The surface covered by the binder comprised a short helix, a strand and the neighboring loops of proteinase inhibitor I78 from Pseudomonas. It offered nonpolar side chains, exposed backbone groups and charges of both signs.

The target sequence was: MSRLFTAGLLTSLTIALTLMQAHAGELKRCNAQRASYLIGEYLTRTVLEQARVETRAARVIVNPVTQEFDPDRLRVITDLDLKITSMSCG

The starting design, a helical minibinder of 87 residues, was: NRIMELIELLRKRAKDKSEKVREKVDELINSVESKGVESDEEFIEVIKEYVDEEVVEDAPEVSGEDPALIAAAFAVEDIEKAIAAAQ

Structure prediction before any mutation:
């Protein structure tokens, strides 16, 4: 067994594992970055539904105080004028 | 004054809207003031008089720790949609 064959196999497994990790990240349902273009918009039903759909979230919570994690929920943070300042999944 | 903050939000949201929308929002604000609304629960009940219950019922569920603030944030858009549907 040549050392070149062994080295090629380990390199291929490393590449495959890296691709699987990247693909698994894309399989996460909720992705807040997909709605980052809505940051700065005023809180309305239309904007929140657009954010929910774009992020693939099942639920939306605005200015939450709960620390309970829900991977399918979009957390929306606003300023005092209810402009969206940040979003995250949890 | 909490209710004054909610009224100011209504005014800010209506500022760039059509005359019909601004007039309906002014009617809402006058109702809040004339009834002497002092609680978030009363404020939400007054808003319900000015928005279409069917439109609200069809909307996706949105939760939050401050339902009166959310109701105020949505009210101008809900009024605008109701006026557009009547035309």
């Amino acid at each position: 067994m040549s050392r070149l064959f062994t080295a090629g196999l380990l390199t291929s497994l490393t590449i495959a594992l890296t691709l699987m990790q990247a693909h698994a990240g894309e399989l996460k349902r909720c992705n807040a970055q997909r709605a980052s273009y809505l940051i700065g918009e005023y809180l309305t039903r239309t904007v929140l539904e657009q954010a929910r759909v774009e992020t693939r979230a099942a639920r939306v919570i605005v200015n939450p105080v709960t620390q309970e994690f829900d991977p399918d929920r979009l957390r929306v943070i606003t300023d005092l004028d209810l402009k969206i300042t940040s979003m995250s999944c949890g | 004054n909490r209710i004054m903050e909610l009224i100011e939000l209504l005014r800010k949201r209506a500022k760039d809207k059509s005359e019909k929308v601004r007039e309906k929002v002014d009617e809402l604000i006058n109702s809040v003031e004339s009834k002497g609304v002092e609680s978030d629960e009363e404020f939400i009940e007054v808003i319900k008089e000015y928005v279409d219950e069917e439109v609200v019922e069809d909307a996706p569920e949105v939760s939050g720790e401050d339902p009166a603030l959310i109701a105020a944030a949505f009210a101008v858009e809900d009024i605008e949609k109701a006026i557009a549907a009547a035309q």

The binder's first helix lay beside target Leu43 and Asp81. Its fourth and fifth helices met the target helix bearing Arg45, Thr46 and Leu48, while the loop between them ran along the target strand from Val60 to Val62. All structures and binding outcomes described here were computed, and none was measured. Each mutant was made from, and compared with, the parent sequence, meaning the best design at that point.

The first mutant carried Arg13Met and Leu69Ile. Binder Arg13 had hydrogen-bonded to the backbone of target Leu43, and binder Leu69 had rested against target Leu82. The mutant was predicted to be a poorer binder than the parent sequence and was set aside. Both new side chains, along with binder Leu9, touched target Leu82. Methionine cannot donate arginine's hydrogen bond, and the added nonpolar contact may not have made up for it.

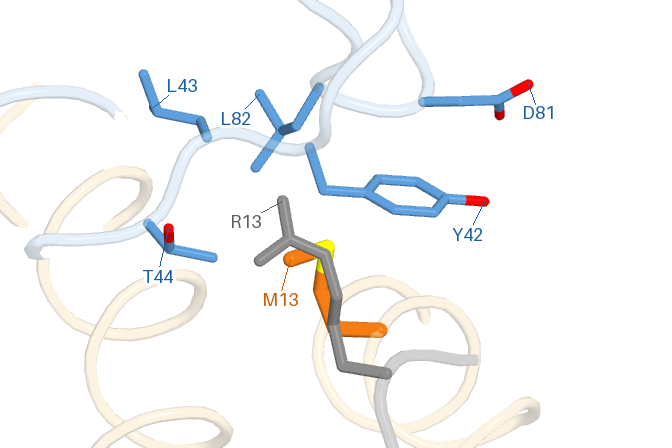
Arg13Met is shown near target Tyr42, Leu43 and Leu82, with the old side chain gray, the new one orange and target residues blue. Only one of the repeated predictions is pictured each time, with dashes for its possible hydrogen bonds; the text follows the consensus of the predictions, so the two can differ.

Glu77Asp and Asp78Leu altered adjacent acids in the fifth helix. Glu77 had hydrogen-bonded to the backbone of target Arg45 and Thr46 and to the Thr46 side chain, while Asp78 had formed a salt bridge with Arg45. With these replacements the design ended up a weaker binder in the calculations. No reliable pose emerged, but a shorter reach at position 77 and a lost charge at 78 were both plausible causes.

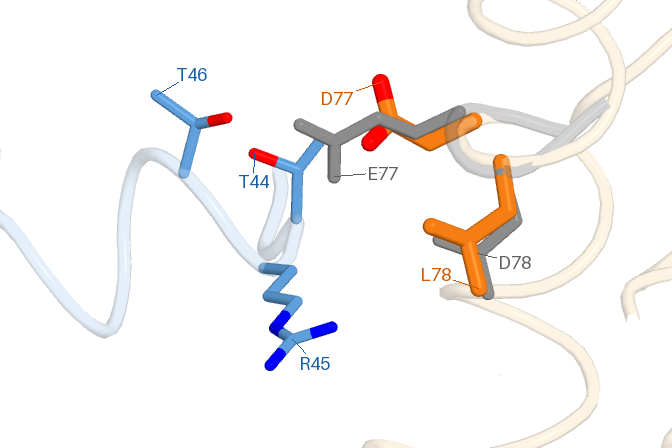
Glu77Asp and Asp78Leu are shown with target Thr44, Arg45 and Thr46.

Leu69Phe and Phe74Leu exchanged nonpolar residues in the same helix. Leu69 had touched target Leu82, and Phe74 had lain across target Leu43, Thr44, Arg45 and Leu48. Calculations indicated that the exchange disfavored complex formation. The new contacts were uncertain, although leucine probably could not cover as much surface as the ring at position 74.

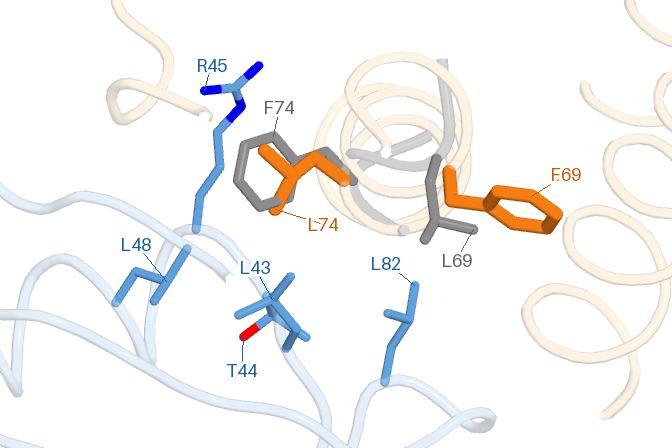
Phe74Leu and Leu69Phe are shown with target Leu43, Arg45, Leu48 and Leu82.

Val62Phe enlarged a binder residue that had touched target Leu48, and Phe74Asp put an acid in place of the ring beside that same leucine. Computationally, this mutant bound very unfavorably compared with the parent sequence. It could not be placed with confidence. Burying a carboxylate costs it its hydration, which could have contributed, as could crowding by the new phenylalanine.

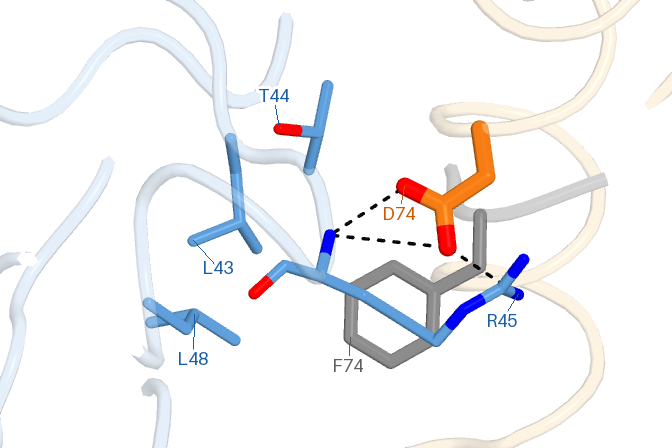
Phe74Asp is shown with target Leu43, Thr44, Arg45 and Leu48.

Arg13Trp replaced the hydrogen-bond donor to target Leu43, and Gly64Met replaced a loop glycine that had grazed target Ile61 and Val62. Engineered into the parent sequence, the pair loosened predicted binding. The resulting geometry was unclear. Tryptophan may have been too rigid to mimic arginine, or the loop may have needed glycine's freedom to bend.

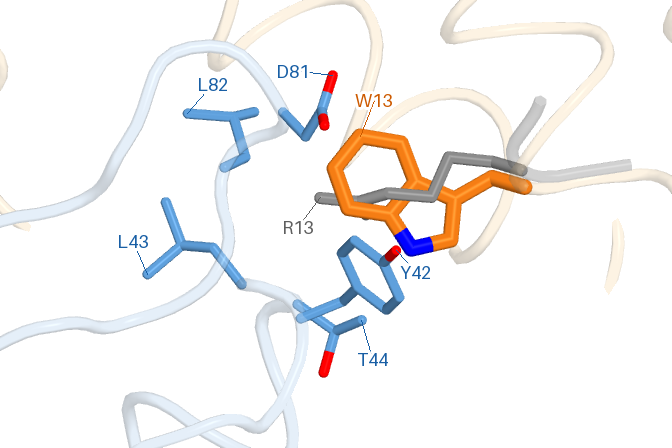
Arg13Trp is shown with target Tyr42, Leu43 and Asp81.

Arg13Leu and Glu77Leu replaced the side chains that had hydrogen-bonded to the target backbone at Leu43 and at Arg45 and Thr46, respectively. The mutant was expected to be a much poorer binder than the parent sequence. No dependable complex was obtained. Since a leucine side chain cannot form hydrogen bonds, the binder had presumably lost anchors on separate helices at once.

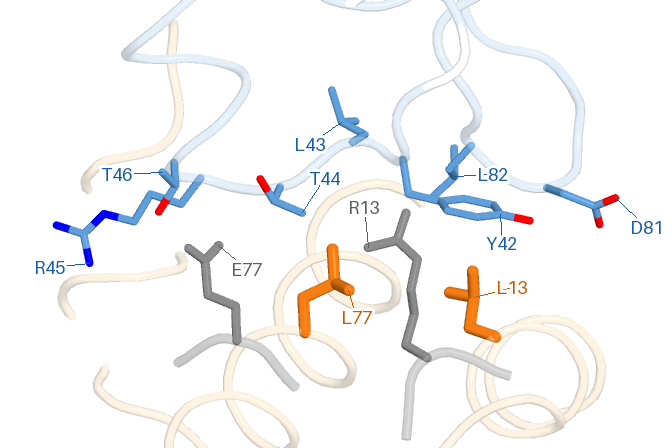
Glu77Leu and Arg13Leu are shown with target Leu43, Arg45 and Thr46.

Phe74Thr and Glu77Ser changed residues that had both leaned on target Arg45, with Glu77 also bonding to its backbone. With these swapped in, the modelled binder ended up far weaker. Its position on the target was unresolved, but small hydroxyl-bearing side chains probably supplied neither the ring's breadth nor glutamate's reach.

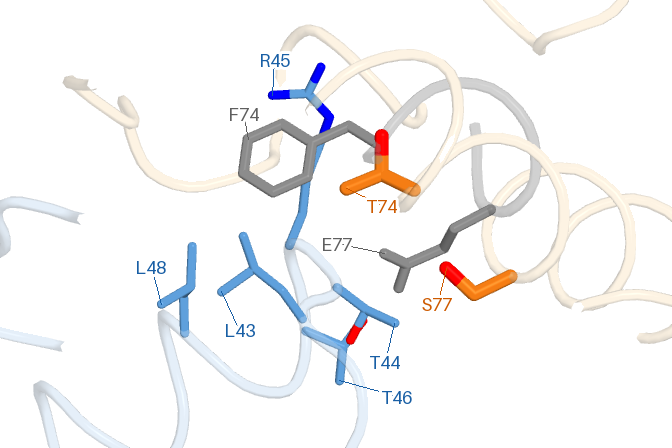
Phe74Thr and Glu77Ser are shown with target Thr44, Arg45 and Thr46.

Leu69Glu and Ala73Arg introduced charges into the fifth helix. Leu69 had packed against target Leu82, and Ala73 had lightly brushed target Leu43 and Leu82. Calculations indicated that the pair strongly disfavored complex formation. They gave no trustworthy contacts, though a patch of leucines would offer little compensation for removing water from charged groups.

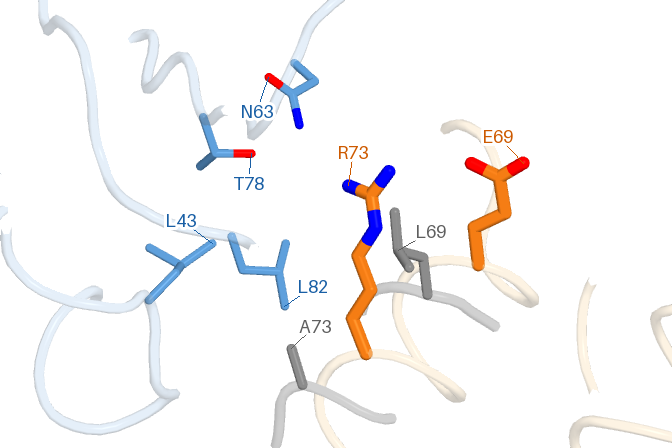
Ala73Arg and Leu69Glu are shown with target Leu43, Asn63, Thr78 and Leu82.

Gly64Met, at the glycine skirting target Ile61 and Val62, was next combined with Phe74His, at the ring lying between target Leu43 and Leu48. Computationally, the mutant bound far less favorably than the parent sequence. No clear binding mode appeared. Histidine is aromatic but smaller and more polar than phenylalanine, so it may have packed less well, although the loop replacement could also have been responsible.

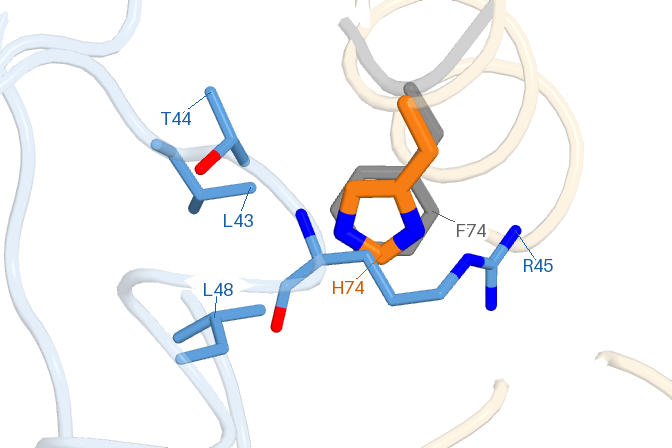
Phe74His is shown with target Leu43, Thr44, Arg45 and Leu48.

Lys12Ile replaced the binder's salt-bridge partner for target Asp81, and Leu69Phe enlarged the side chain against target Leu82. Built into the parent sequence, these replacements loosened computed binding. Phe69 still touched target Leu82, now joined by binder Leu9, but Ile12 made no lasting contact. The missing salt bridge was therefore a likely cause.

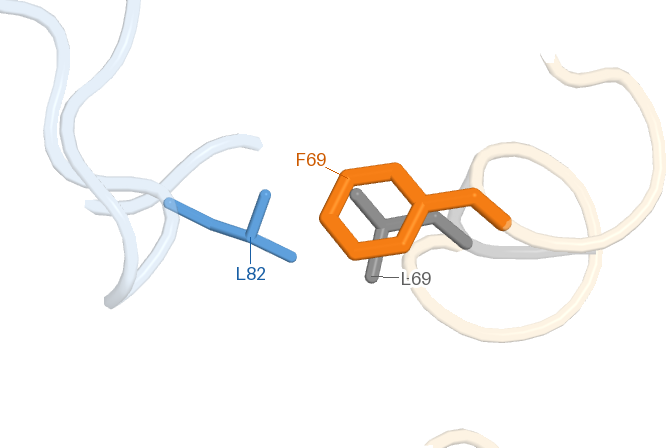
Leu69Phe is shown with target Leu82.

Glu65Asp shortened a loop residue that had touched target Val65, and Asp78Glu lengthened the acid paired with target Arg45. This mutant was predicted to be a far better binder, and it became the parent sequence. Both new residues kept those contacts. In addition, binder Asp58 formed a salt bridge with target Arg45, binder Arg13 hydrogen-bonded to the backbone of target Asp81, and binder Val62 made a backbone hydrogen bond with target Val62. Binder Phe74 lost contact with target Leu48. Changing length while keeping charge apparently let the interface settle differently, but neither replacement could be credited alone.

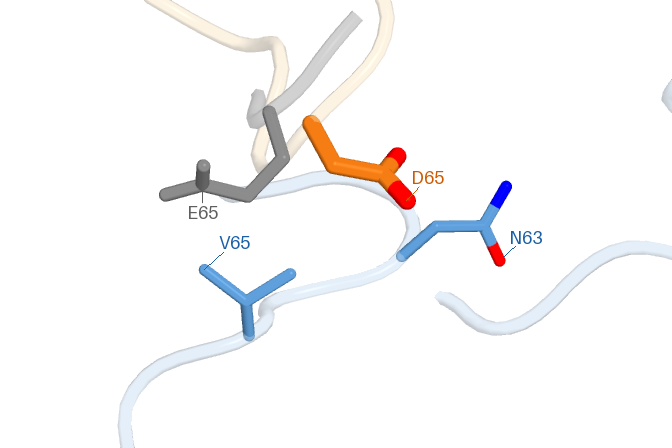
Glu65Asp is shown with target Asn63 and Val65.

Glu54Asp and Phe74Met were made in this new parent, where Glu54 had formed a salt bridge with target Arg45 and Phe74 had covered target Leu43, Thr44 and Arg45. The design ended up a much weaker binder by prediction. Its pose was too uncertain to interpret. Flexible methionine may have substituted poorly for a flat ring, or the shorter acid may have missed the arginine.

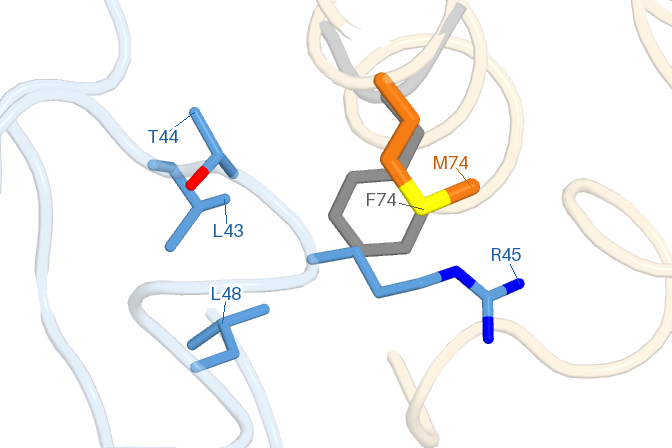
Phe74Met is shown with target Leu43, Thr44, Arg45 and Leu48.

Leu9Met and Ala73Phe changed residues with only glancing contacts, Leu9 with target Asp81 and Leu82, and Ala73 with target Leu43 and Leu82. Calculations indicated that they greatly disfavored complex formation. No convincing arrangement was found. A light contact need not imply spare room, and phenylalanine, like arginine before it, may have been too large for position 73.

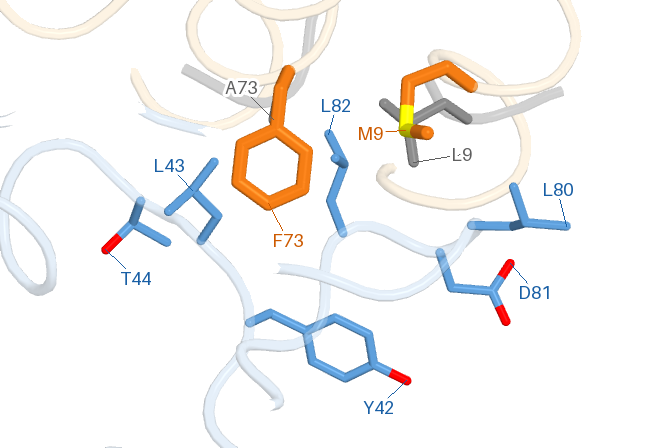
Ala73Phe and Leu9Met are shown with target Leu43, Asp81 and Leu82.

Val37Ala trimmed a loop residue with no persistent target contact, and Ile70Val trimmed a fifth-helix residue that had touched target Val62 and Leu82. Computationally, the mutant bound favorably compared with the parent sequence, and both replacements were carried forward. Val70 now lay against target Leu43, while Ala37 still made no steady contact. Binder Asp65 gained a backbone hydrogen bond with target Asn63, and binder Glu77 gained packing against target Arg45. The smaller valine may have allowed closer seating, although an indirect effect of Ala37 could not be excluded.

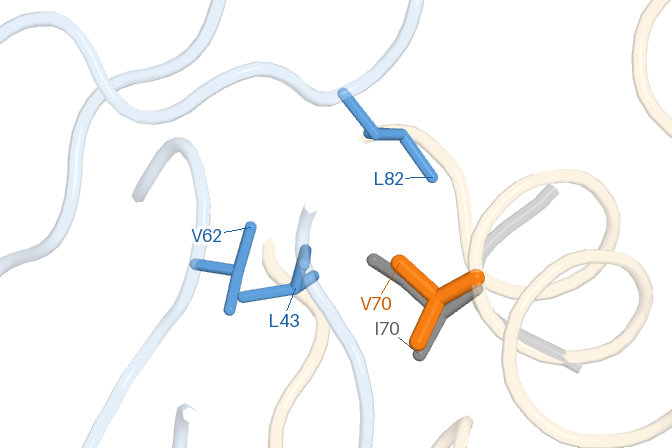
Ile70Val is shown with target Leu43, Val62 and Leu82.

Arg13Val and Asp65His followed. In the updated parent, Arg13 had rested on target Tyr42 and bonded to the Leu43 backbone, while the backbone of binder Asp65 had paired with that of target Asn63. Engineered into this sequence, the pair greatly loosened predicted binding. The new contacts could not be assigned. Valine lacks arginine's length and donor groups, and histidine might have altered the loop's shape.

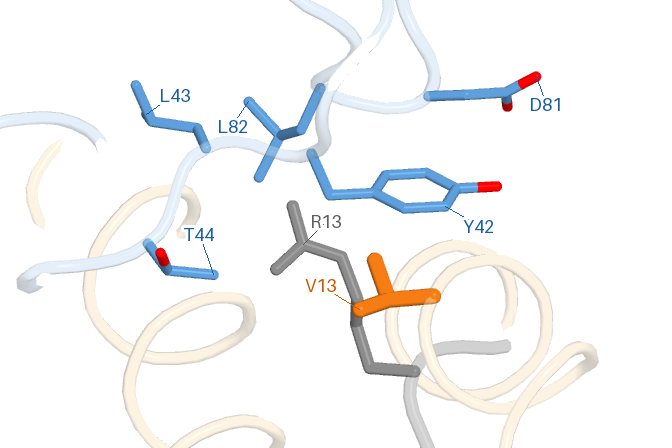
Arg13Val is shown with target Tyr42, Leu43 and Asp81.

Leu9Thr changed a residue packed against target Asp81, and Gly64Ile changed the glycine whose backbone now hydrogen-bonded to target Val62. The mutant was predicted to be a far poorer binder than the parent sequence. Neither new residue held a target contact. Binder Val62 lost its backbone bond and its packing on target Leu48, and binder Asp58 lost its salt bridge. Binder Ser63 and Asp65 gained hydrogen bonds to target Val60 and Val65, respectively, and binder Phe74 regained target Leu48. Branched isoleucine may have pushed the loop into a less favorable alignment.

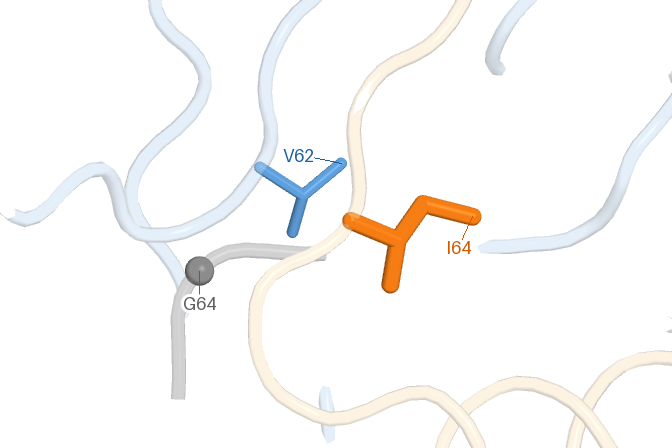
Gly64Ile is shown with target Val62, with the old binder laid onto the new pose.

Arg13Ile replaced the arginine contacting target Tyr42 and Leu43, and Ser63Phe replaced a loop serine that had only skimmed target Ile61 and Val62. With both swapped in, the binder ended up far weaker in the calculations. Its placement remained doubtful. Isoleucine could not supply arginine's hydrogen bond, and the added ring may have crowded the target strand.

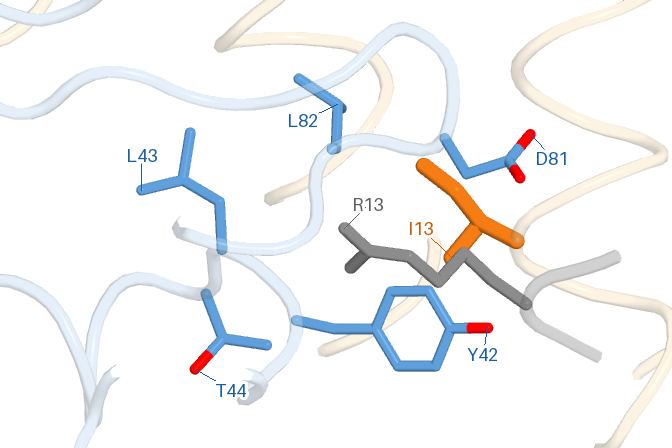
Arg13Ile is shown with target Tyr42, Leu43 and Asp81.

Val62Phe was paired with Phe74Tyr. Binder Val62 had touched target Leu48 and Val60 and shared a backbone hydrogen bond with target Val62, while Phe74 had lain on target Thr44 and Arg45. Calculations indicated that the pair strongly disfavored complex formation. Tyr74 kept the ring's contacts, but Phe62 retained only target Val60. Binder Asp65 lost its backbone bond, and binder Val70 and Glu77 lost packing on target Leu43 and Arg45, although binder Leu9 and Lys12 gained packing on target Leu82 and Asp81. Extra bulk at either replaced position probably shifted the binder.

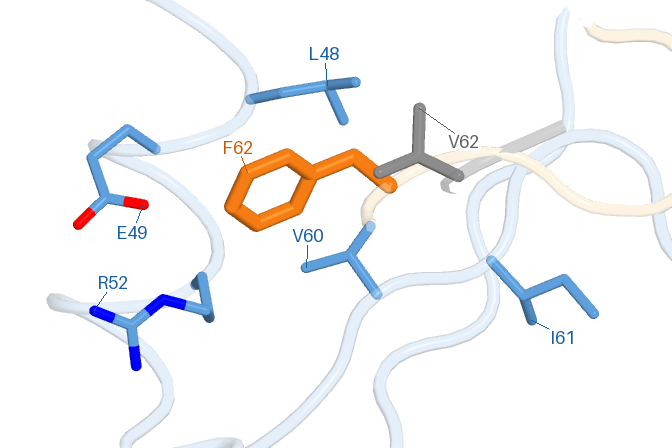
Val62Phe is shown with target Leu48, Val60 and Ile61.

The best design overall carried Val37Ala, Glu65Asp, Ile70Val and Asp78Glu. It was predicted to bind far better than the starting design, and its interface was modelled with confidence.

Its sequence was: NRIMELIELLRKRAKDKSEKVREKVDELINSVESKGAESDEEFIEVIKEYVDEEVVEDAPEVSGDDPALVAAAFAVEEIEKAIAAAQ

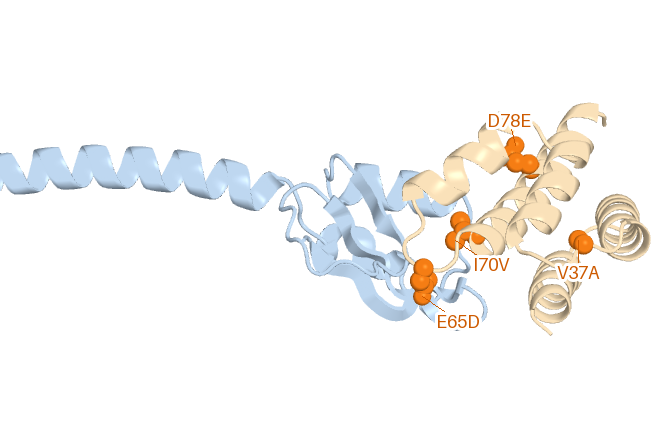
The final complex is shown with the target pale blue, the binder pale orange and side chains that differ from the start as orange spheres.

Because replacements always came in pairs, the preferences at single positions remained inferences. Around the target helix, the predictions favored a phenylalanine at binder position 74, lying on target Thr44 and Arg45, and a glutamate at 77, long enough to hydrogen-bond to target Arg45 and Thr46. Binder Asp58 and Glu78 complemented the arginine's charge, supported by binder Val55 against that arginine and binder Lys81 bonding to target Thr46. In the first helix, the predictions favored long basic side chains, with Arg13 reaching the backbone of target Leu43 and Lys12 pairing with target Asp81.

Along the target strand they favored compact binder residues, Val62, Gly64 and Asp65, whose backbones bonded to target Val62 and Asn63. Facing target Leu43 and Leu82, they favored modest nonpolar side chains, as in binder Leu69, Val70 and Ala73. The changes to avoid, by these predictions, were added bulk at binder positions 62 to 64 or 73, charge against the target leucines, nonpolar substitutes for the polar anchors, and any of the tested alternatives to Phe74. The predicted gains came from small adjustments of side-chain size that preserved chemical character.